Reading an antibody interface on yeast YML108W

The surface this antibody covers on YML108W, an uncharacterized protein from Saccharomyces cerevisiae, consists of a helix, a neighboring strand and the loops around them. It mixes acidic side chains with hydrophobic ones and a few lysines.

Target sequence: SKSNTYRMLVLLEDDTKINKEDEKFLKGKPGKMHEFVDELILPFNVDELDELNTWFDKFDAEICIPNEGHIKYEISSDGLIVLMLDKEIEEVVEKVKKFVEENN

The binder is an antibody Fv, made of a heavy-chain and a light-chain variable domain. It starts as: VH: EVQLVESGAEVKKPGSSVKVSCKASGDSSNIGLVSWVRQAPGQGLEWMGGILGIFRKTNYAQKFQGRVTITADESTSTAYMELSSLRSEDTAVYYCAREILWFENRKDYHIRLDVWGQGTTVTVSS VL: QSALTQPASVSGSLGQSVTISCTGSSSDIRRGFYVSWYQQHPGKAPNLMIYDTNRASGVSNRFSGSKSGNTASLTISGLQAEDEADYYCSSTLKDNRLVFGGGTKLTVL

Here is the predicted structure of the unmutated complex.
Amino acid sequence: SKSNTYRMLVLLEDDTKINKEDEKFLKGKPGKMHEFVDELILPFNVDELDELNTWFDKFDAEICIPNEGHIKYEISSDGLIVLMLDKEIEEVVEKVKKFVEENN
Amino acid sequence: EVQLVESGAEVKKPGSSVKVSCKASGDSSNIGLVSWVRQAPGQGLEWMGGILGIFRKTNYAQKFQGRVTITADESTSTAYMELSSLRSEDTAVYYCAREILWFENRKDYHIRLDVWGQGTTVTVSS
Amino acid sequence: QSALTQPASVSGSLGQSVTISCTGSSSDIRRGFYVSWYQQHPGKAPNLMIYDTNRASGVSNRFSGSKSGNTASLTISGLQAEDEADYYCSSTLKDNRLVFGGGTKLTVL
């Protein structure tokens, strides 16, 4: 059956990779490139909004605020979270993974 | 895939209230992120408000503050929009739509509406 | 006055390109000016086409979004008859309210 648990897709955004060759391929396309890094399973289900809020309050304080301007995320009601980090803070990916493990 | 199915058309008298439902179904039926948008005949889209369930918050357009109540029942995956003190200018198609929130942090977010209900026609006439 | 301004109508010939603008009031819009674009055919619900500069899932690469300053643009290339529709921009304002522009009717000649 389909998972009712929230999943986090971790992506790296790299807007510095656009060059003349990329411009050819990017006509009519969004300007940013995304690299898939990992998919993390979070410790709450789609209907556990209290758990989601508590988890994200801590995630925001420990991960997002220290990296303000370089990290963002999308949340939808279907259990998918898309976390996007700038390439220049690529090392923060390991902090995200550790955070997920320690807060499971 | 997520689908949103709205309740049927309504004919109402001025001064009454209408309550439109929006049921989510499909791969995930969480109803915690929903907006309501209306469209009067021949007019543009008008956002009325939305549920930001992850913040335990409901946000309303200023124009509708005090007349609109938006709620959700997570056990039935159904959102509701109730508009009171109806007037003839409230005649419109009322859409529910699933929100996707884009955050730089929990204070700064952007809303887009990726899945829409079929619309509910509400006619207010004497 | 609307916080987002669109032209009432635009037209283009089959196979050509058209651009629809959406200009935000600087007093209402956030830094970065994130805009989504919706297409609506008569009698139907709107469909999300573009968010910021990204195409929504399943949307033809003939549709693209761009922005500069307080103006976002939707460009439709290789115009086809089915592109004839109403187009709305939207943005989340400083006070976290969502707003739509007035809409632009695209006529394909």

Numbering runs sequentially along each chain and follows no antibody scheme. At the start, the heavy chain makes most of the contacts. Its CDR-H3 loop pairs with the target strand around Y73 and reaches the helix, CDR-H2 sits by target D50 and N53, and CDR-H1 meets target S77 and D78. All structures here are computed, so every effect on binding is a prediction rather than a measurement.

Q: I'm tempted to drop heavy-chain S29F from the panel. Would that mean missing a better binder?

A: Yes, keep it; it is predicted to bind better. This CDR-H1 serine has no steady contact, whereas phenylalanine rests against target S77. The added surface may help, though the binder also shifts position. The swap carries forward.

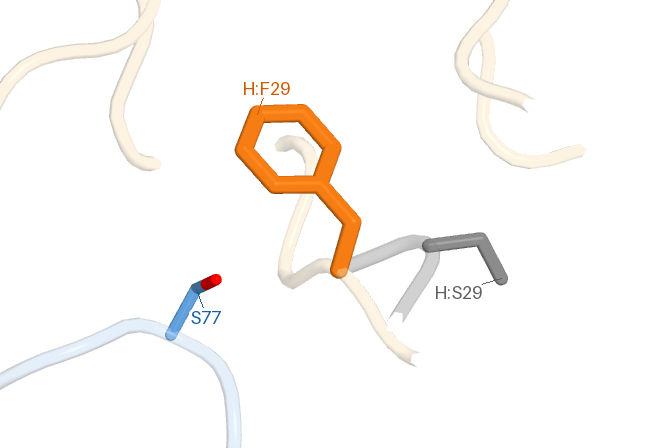
Heavy-chain S29F near target S77, with the old binder laid onto the new pose, the old side chain gray, the new one orange and the target blue. Only one of the repeated predictions is pictured each time, with dashes for its possible hydrogen bonds; the text goes by what most predictions agree on, which may be fewer bonds.

Q: If we swap in light-chain D52W, does the binder hold onto the target any differently?

A: Yes, its modeled hold is weaker than that of the best design so far. The CDR-L2 aspartate makes no lasting contact, and tryptophan reaches target K72. But the pose moves and heavy-chain F29 leaves target S77, so the new contact may cost more than it adds. Aspartate stays.

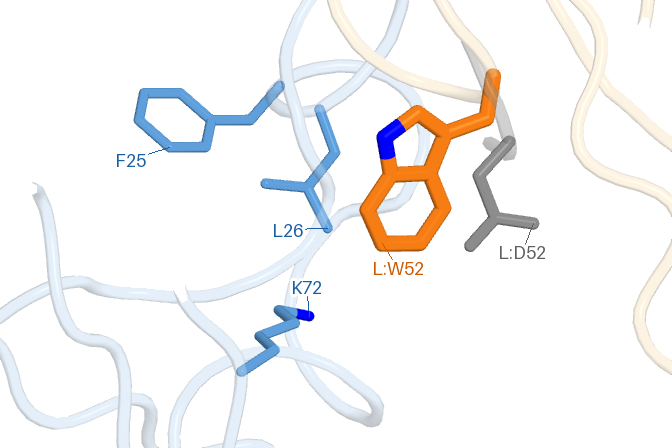
Light-chain D52W with target F25, L26 and K72.

Q: Does heavy-chain W102T strengthen binding to the target?

A: Yes, predicted binding strengthens. In CDR-H3, tryptophan lies against target K72 and E74. Threonine keeps both contacts and adds a hydrogen bond to target E74 as the pose adjusts. A compact side chain may fit more easily beside these long, charged strand residues. This swap joins heavy-chain S29F in the best design so far.

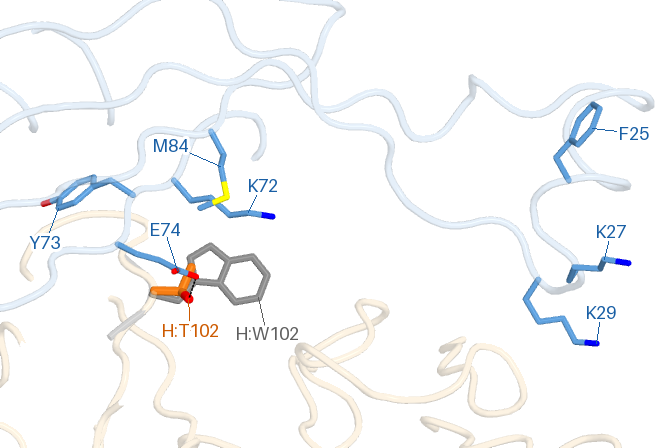
Heavy-chain W102T with target residues including K72, Y73 and E74.

Q: Would dropping heavy-chain G53P mean missing a better binder?

A: No, drop it; computed binding declines. The CDR-H2 glycine only grazes target L49, while proline sits firmly against it. Elsewhere some contacts form, but heavy-chain N30 and T102 lose packing against target S77 and E74, respectively. Proline restricts the backbone, and this loop may need glycine's freedom.

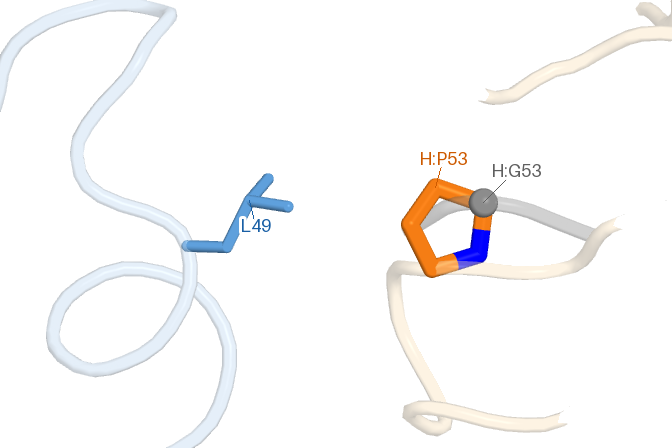
Heavy-chain G53P beside target L49.

Q: With heavy-chain I54F swapped in, does the binder hold on any differently?

A: Yes, it is expected to hold on better. In the best design so far, this CDR-H2 isoleucine offers only a backbone hydrogen bond to target N53. Phenylalanine retains that bond and nestles against target L52, I75 and S77. Its broad ring probably suits the hydrophobic patch between helix and strand. The swap is kept alongside heavy-chain S29F and W102T.

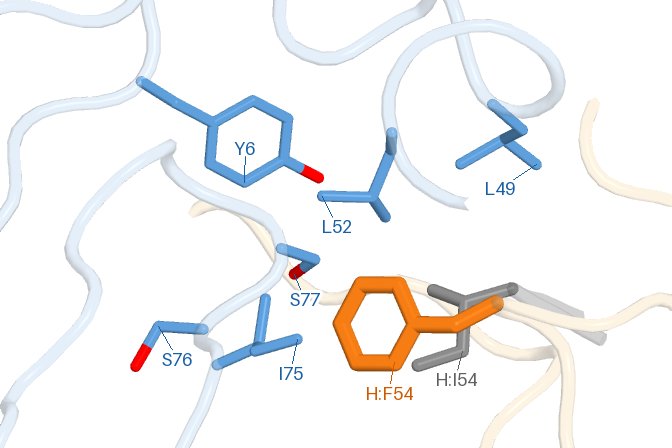
Heavy-chain I54F with target residues including L52, I75 and S77.

Q: Does heavy-chain T102V strengthen binding?

A: No, predicted binding stays about the same. Valine resembles threonine in shape but lacks its hydroxyl. In a shifted pose it still touches target E74, while losing the hydrogen bond and the contact with target K72. That suggests a small, branched shape matters more here than the bond. Threonine stays.

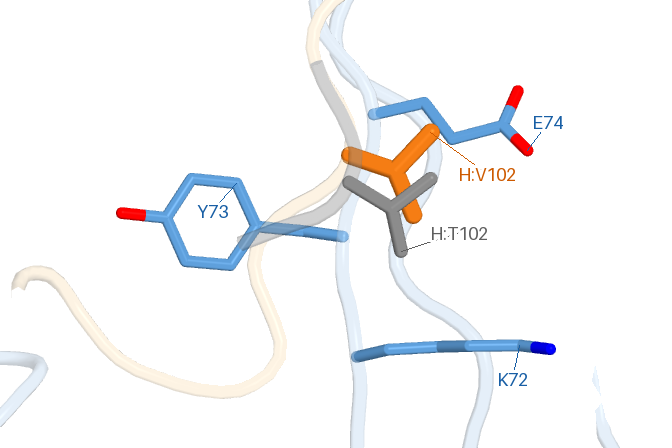
Heavy-chain T102V with target K72, Y73 and E74.

Q: I'm tempted to leave out heavy-chain N105I. Would I miss a better binder?

A: No, leave it out; modeled binding declines. The CDR-H3 asparagine contacts target D60 and I65, and isoleucine keeps only the first. Neighboring heavy-chain R106 also comes away from target F56. A polar side chain may be better suited to this spot beside an aspartate.

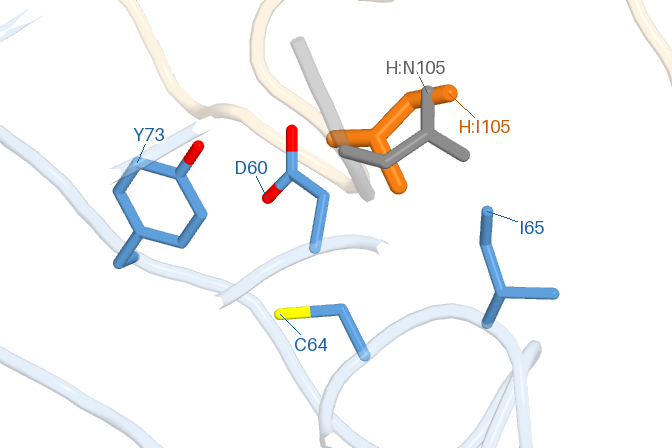
Heavy-chain N105I with target D60, C64, I65 and Y73.

Q: If we swap in heavy-chain E104D, does the hold change?

A: Yes, the predicted hold is far weaker. The CDR-H3 glutamate sits close to target E68, a pairing of like charges. The shorter aspartate leaves that pairing and just brushes target K72. However, the binder shifts, losing backbone hydrogen bonds from heavy-chain S28 and F54 to target S77 and N53. That disturbance may outweigh any relief from repulsion, and glutamate stays.

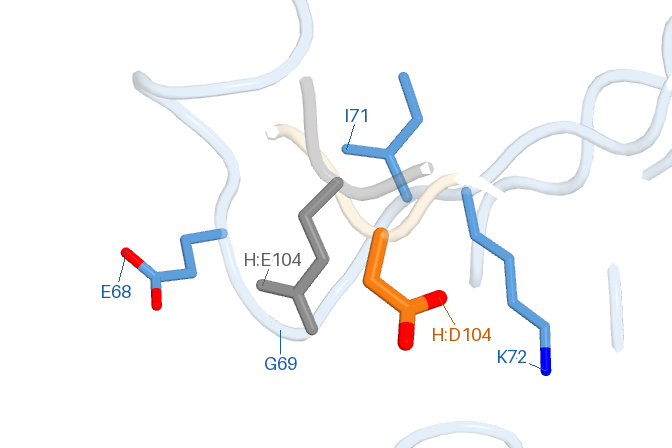
Heavy-chain E104D with target E68, G69, I71 and K72.

Q: Does heavy-chain F103I make binding stronger?

A: No, computed binding is about the same. At this CDR-H3 position, both residues lie against target Y73 and form a backbone-to-backbone hydrogen bond with it. Isoleucine loses the contact with target I75, and the pose moves. The shared backbone pairing and hydrophobic character may matter more than the ring. Phenylalanine is retained.

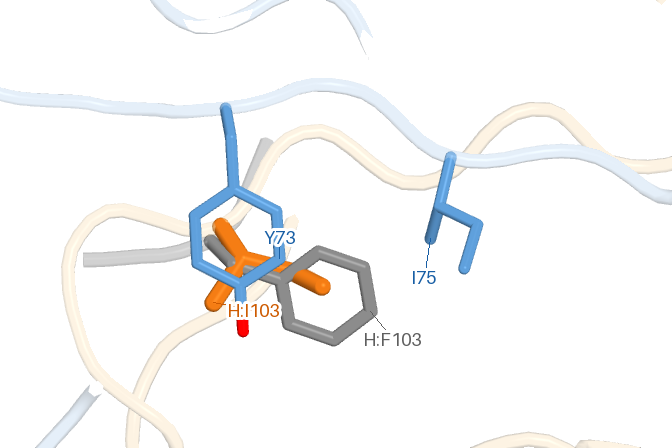
Heavy-chain F103I with target Y73 and I75.

Q: If I drop heavy-chain F54N from the panel, am I passing up a better binder?

A: No, drop it; binding is predicted to decline. Asparagine still touches target L52 and I75 and gains a hydrogen bond to target Y6, but loses target S77 and N53. As the pose shifts, the salt bridge from heavy-chain R56 to target D50 also breaks. A small polar group seems a poor substitute for a ring on this hydrophobic patch.

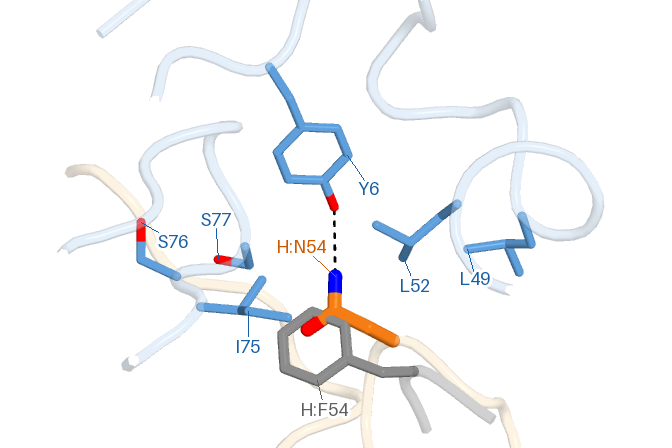
Heavy-chain F54N with target residues including Y6, L52 and I75.

Q: Does the light-chain T53D variant hold onto the target any differently?

A: Not really; the modeled hold is much as before. The CDR-L2 threonine only skims target K32. Aspartate could in principle pair with that lysine, but it forms no steady contact, so the swap is set aside. An opposite charge nearby does not guarantee a salt bridge.

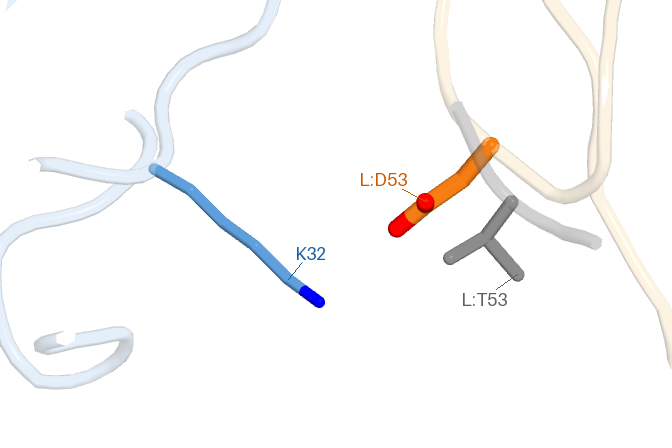
Light-chain T53D with target K32.

Q: Does heavy-chain E104Y strengthen binding?

A: No, predicted binding gets weaker. Tyrosine removes the like-charge pairing with target E68 and leans on target K72, while heavy-chain S28 loses its bond to target S77 and heavy-chain N105 leaves target D60. Glutamate thus outperforms both aspartate and tyrosine and is kept, although its own contacts do not explain why.

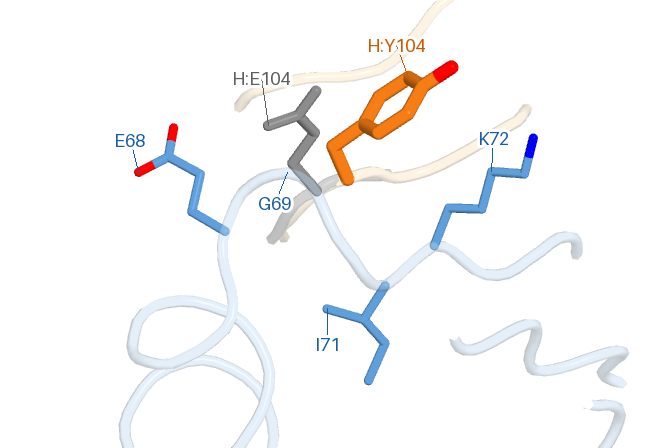
Heavy-chain E104Y with target E68, G69, I71 and K72.

Q: I'm tempted to skip heavy-chain R56M. Would that cost me a better binder?

A: No, skip it; computed binding declines slightly. The CDR-H2 arginine forms a salt bridge with D50 on the target helix, while uncharged methionine finds no steady partner. New contacts in the shifted pose, including heavy-chain I31 against target L49, may soften the loss.

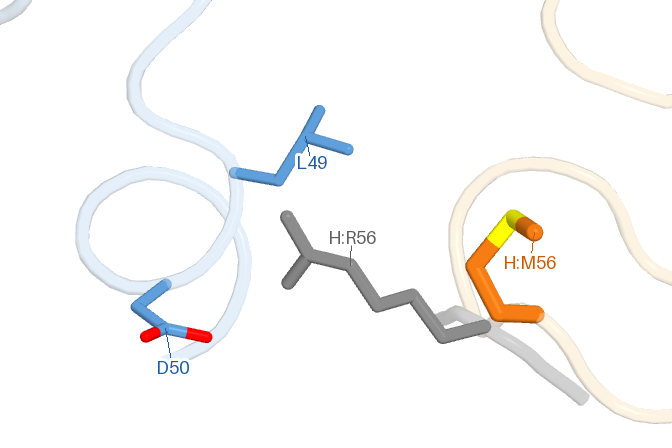
Heavy-chain R56M with target L49 and D50.

Q: If we swap in heavy-chain S28T, is the hold any different?

A: Not really; it is expected to be about the same. Both CDR-H1 residues touch target D78, but threonine lacks the backbone hydrogen bond to target S77. The pose changes and light-chain R55 gains a salt bridge with target D22, so gains and losses may cancel. Serine stays.

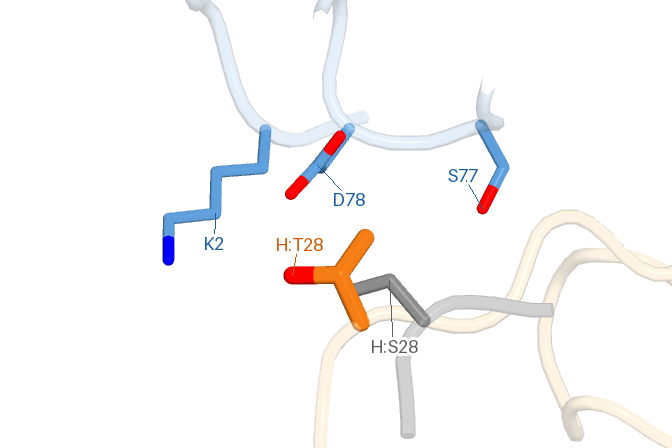
Heavy-chain S28T with target K2, S77 and D78.

Q: Does heavy-chain T102K strengthen binding to the target?

A: No, modeled binding gets far weaker. Lysine still lies against target K72 and E74, but loses threonine's hydrogen bond and forms no salt bridge in return. The binder shifts, and heavy-chain F54 leaves target L52. A long side chain probably fits poorly here, and positive charge beside the target's lysine may add to the problem. Threonine stays.

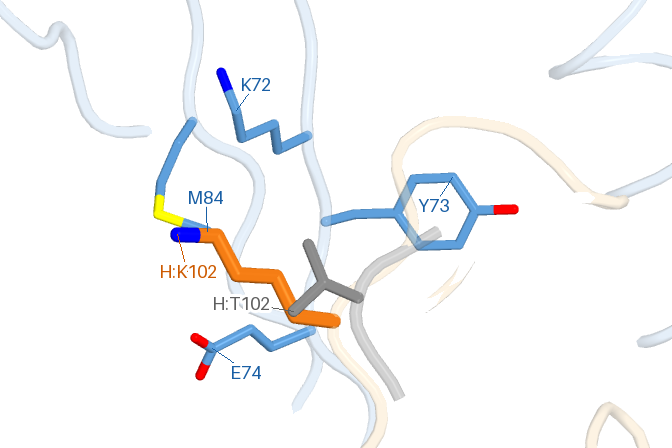
Heavy-chain T102K with target K72, Y73, E74 and M84.

Q: Would leaving heavy-chain L101S off the panel mean missing a better binder?

A: No, leave it off; predicted binding falls sharply. Leucine and serine both make only glancing contact with target Y73, E74 and I75, so direct contacts do not explain the drop. The pose shifts and heavy-chain S28 and F54 lose their backbone hydrogen bonds. Leucine may help hold CDR-H3 in shape.

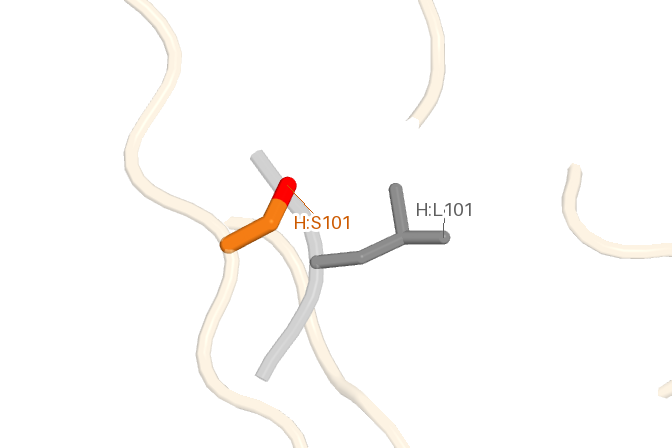
Heavy-chain L101S, with no target residue close enough to be drawn.

Q: With light-chain S57Y swapped in, does the binder hold on any differently?

A: Not really; the computed hold is about as before. Neither serine nor tyrosine makes a lasting target contact from this CDR-L2 position. The pose and some heavy-chain contacts change, but the larger side chain apparently has nothing to grip. The swap is not carried forward.

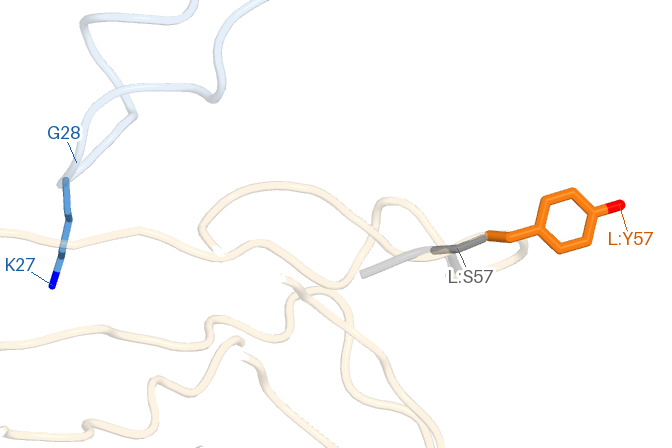
Light-chain S57Y with target K27 and G28.

The best design overall combines heavy-chain S29F, W102T and I54F. It is predicted to bind far better than the starting design, with moderate confidence in its modeled interface.

Final sequence: VH: EVQLVESGAEVKKPGSSVKVSCKASGDSFNIGLVSWVRQAPGQGLEWMGGILGFFRKTNYAQKFQGRVTITADESTSTAYMELSSLRSEDTAVYYCAREILTFENRKDYHIRLDVWGQGTTVTVSS VL: QSALTQPASVSGSLGQSVTISCTGSSSDIRRGFYVSWYQQHPGKAPNLMIYDTNRASGVSNRFSGSKSGNTASLTISGLQAEDEADYYCSSTLKDNRLVFGGGTKLTVL

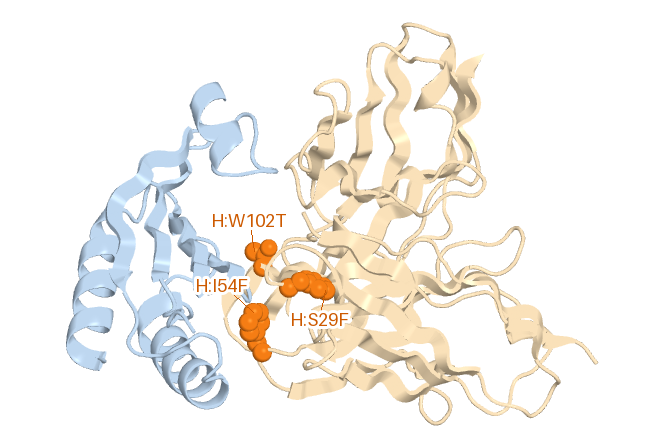
The whole final complex, with the target pale blue, the binder pale orange and the side chains from heavy-chain S29F, I54F and W102T as orange spheres.

For this target, the predictions favor an interface carried by the heavy chain. They prefer an aromatic side chain at heavy-chain 54, over target L52 and I75, and a small, branched one at heavy-chain 102, beside target K72 and E74. Heavy-chain 103 pairs its backbone with target Y73 and accepts phenylalanine or isoleucine. Phenylalanine is also favored over serine at heavy-chain 29, though its contact with target S77 does not persist in the final model.

Around these positions, arginines meet the target's acids: heavy-chain R56, R106 and R112 pair with target D50, D57 and E74, respectively, and light-chain R31 pairs with target E68. Of these, only heavy-chain R56 is tested by a swap, and its predicted contribution is slight.

The predictions argue against long or bulky side chains at heavy-chain 102, proline at heavy-chain 53, asparagine at heavy-chain 54 and tryptophan at light-chain 52, and the other CDR-L2 swaps bring no gain. They also favor keeping heavy-chain L101, E104 and N105, even where the contacts alone make a residue look dispensable.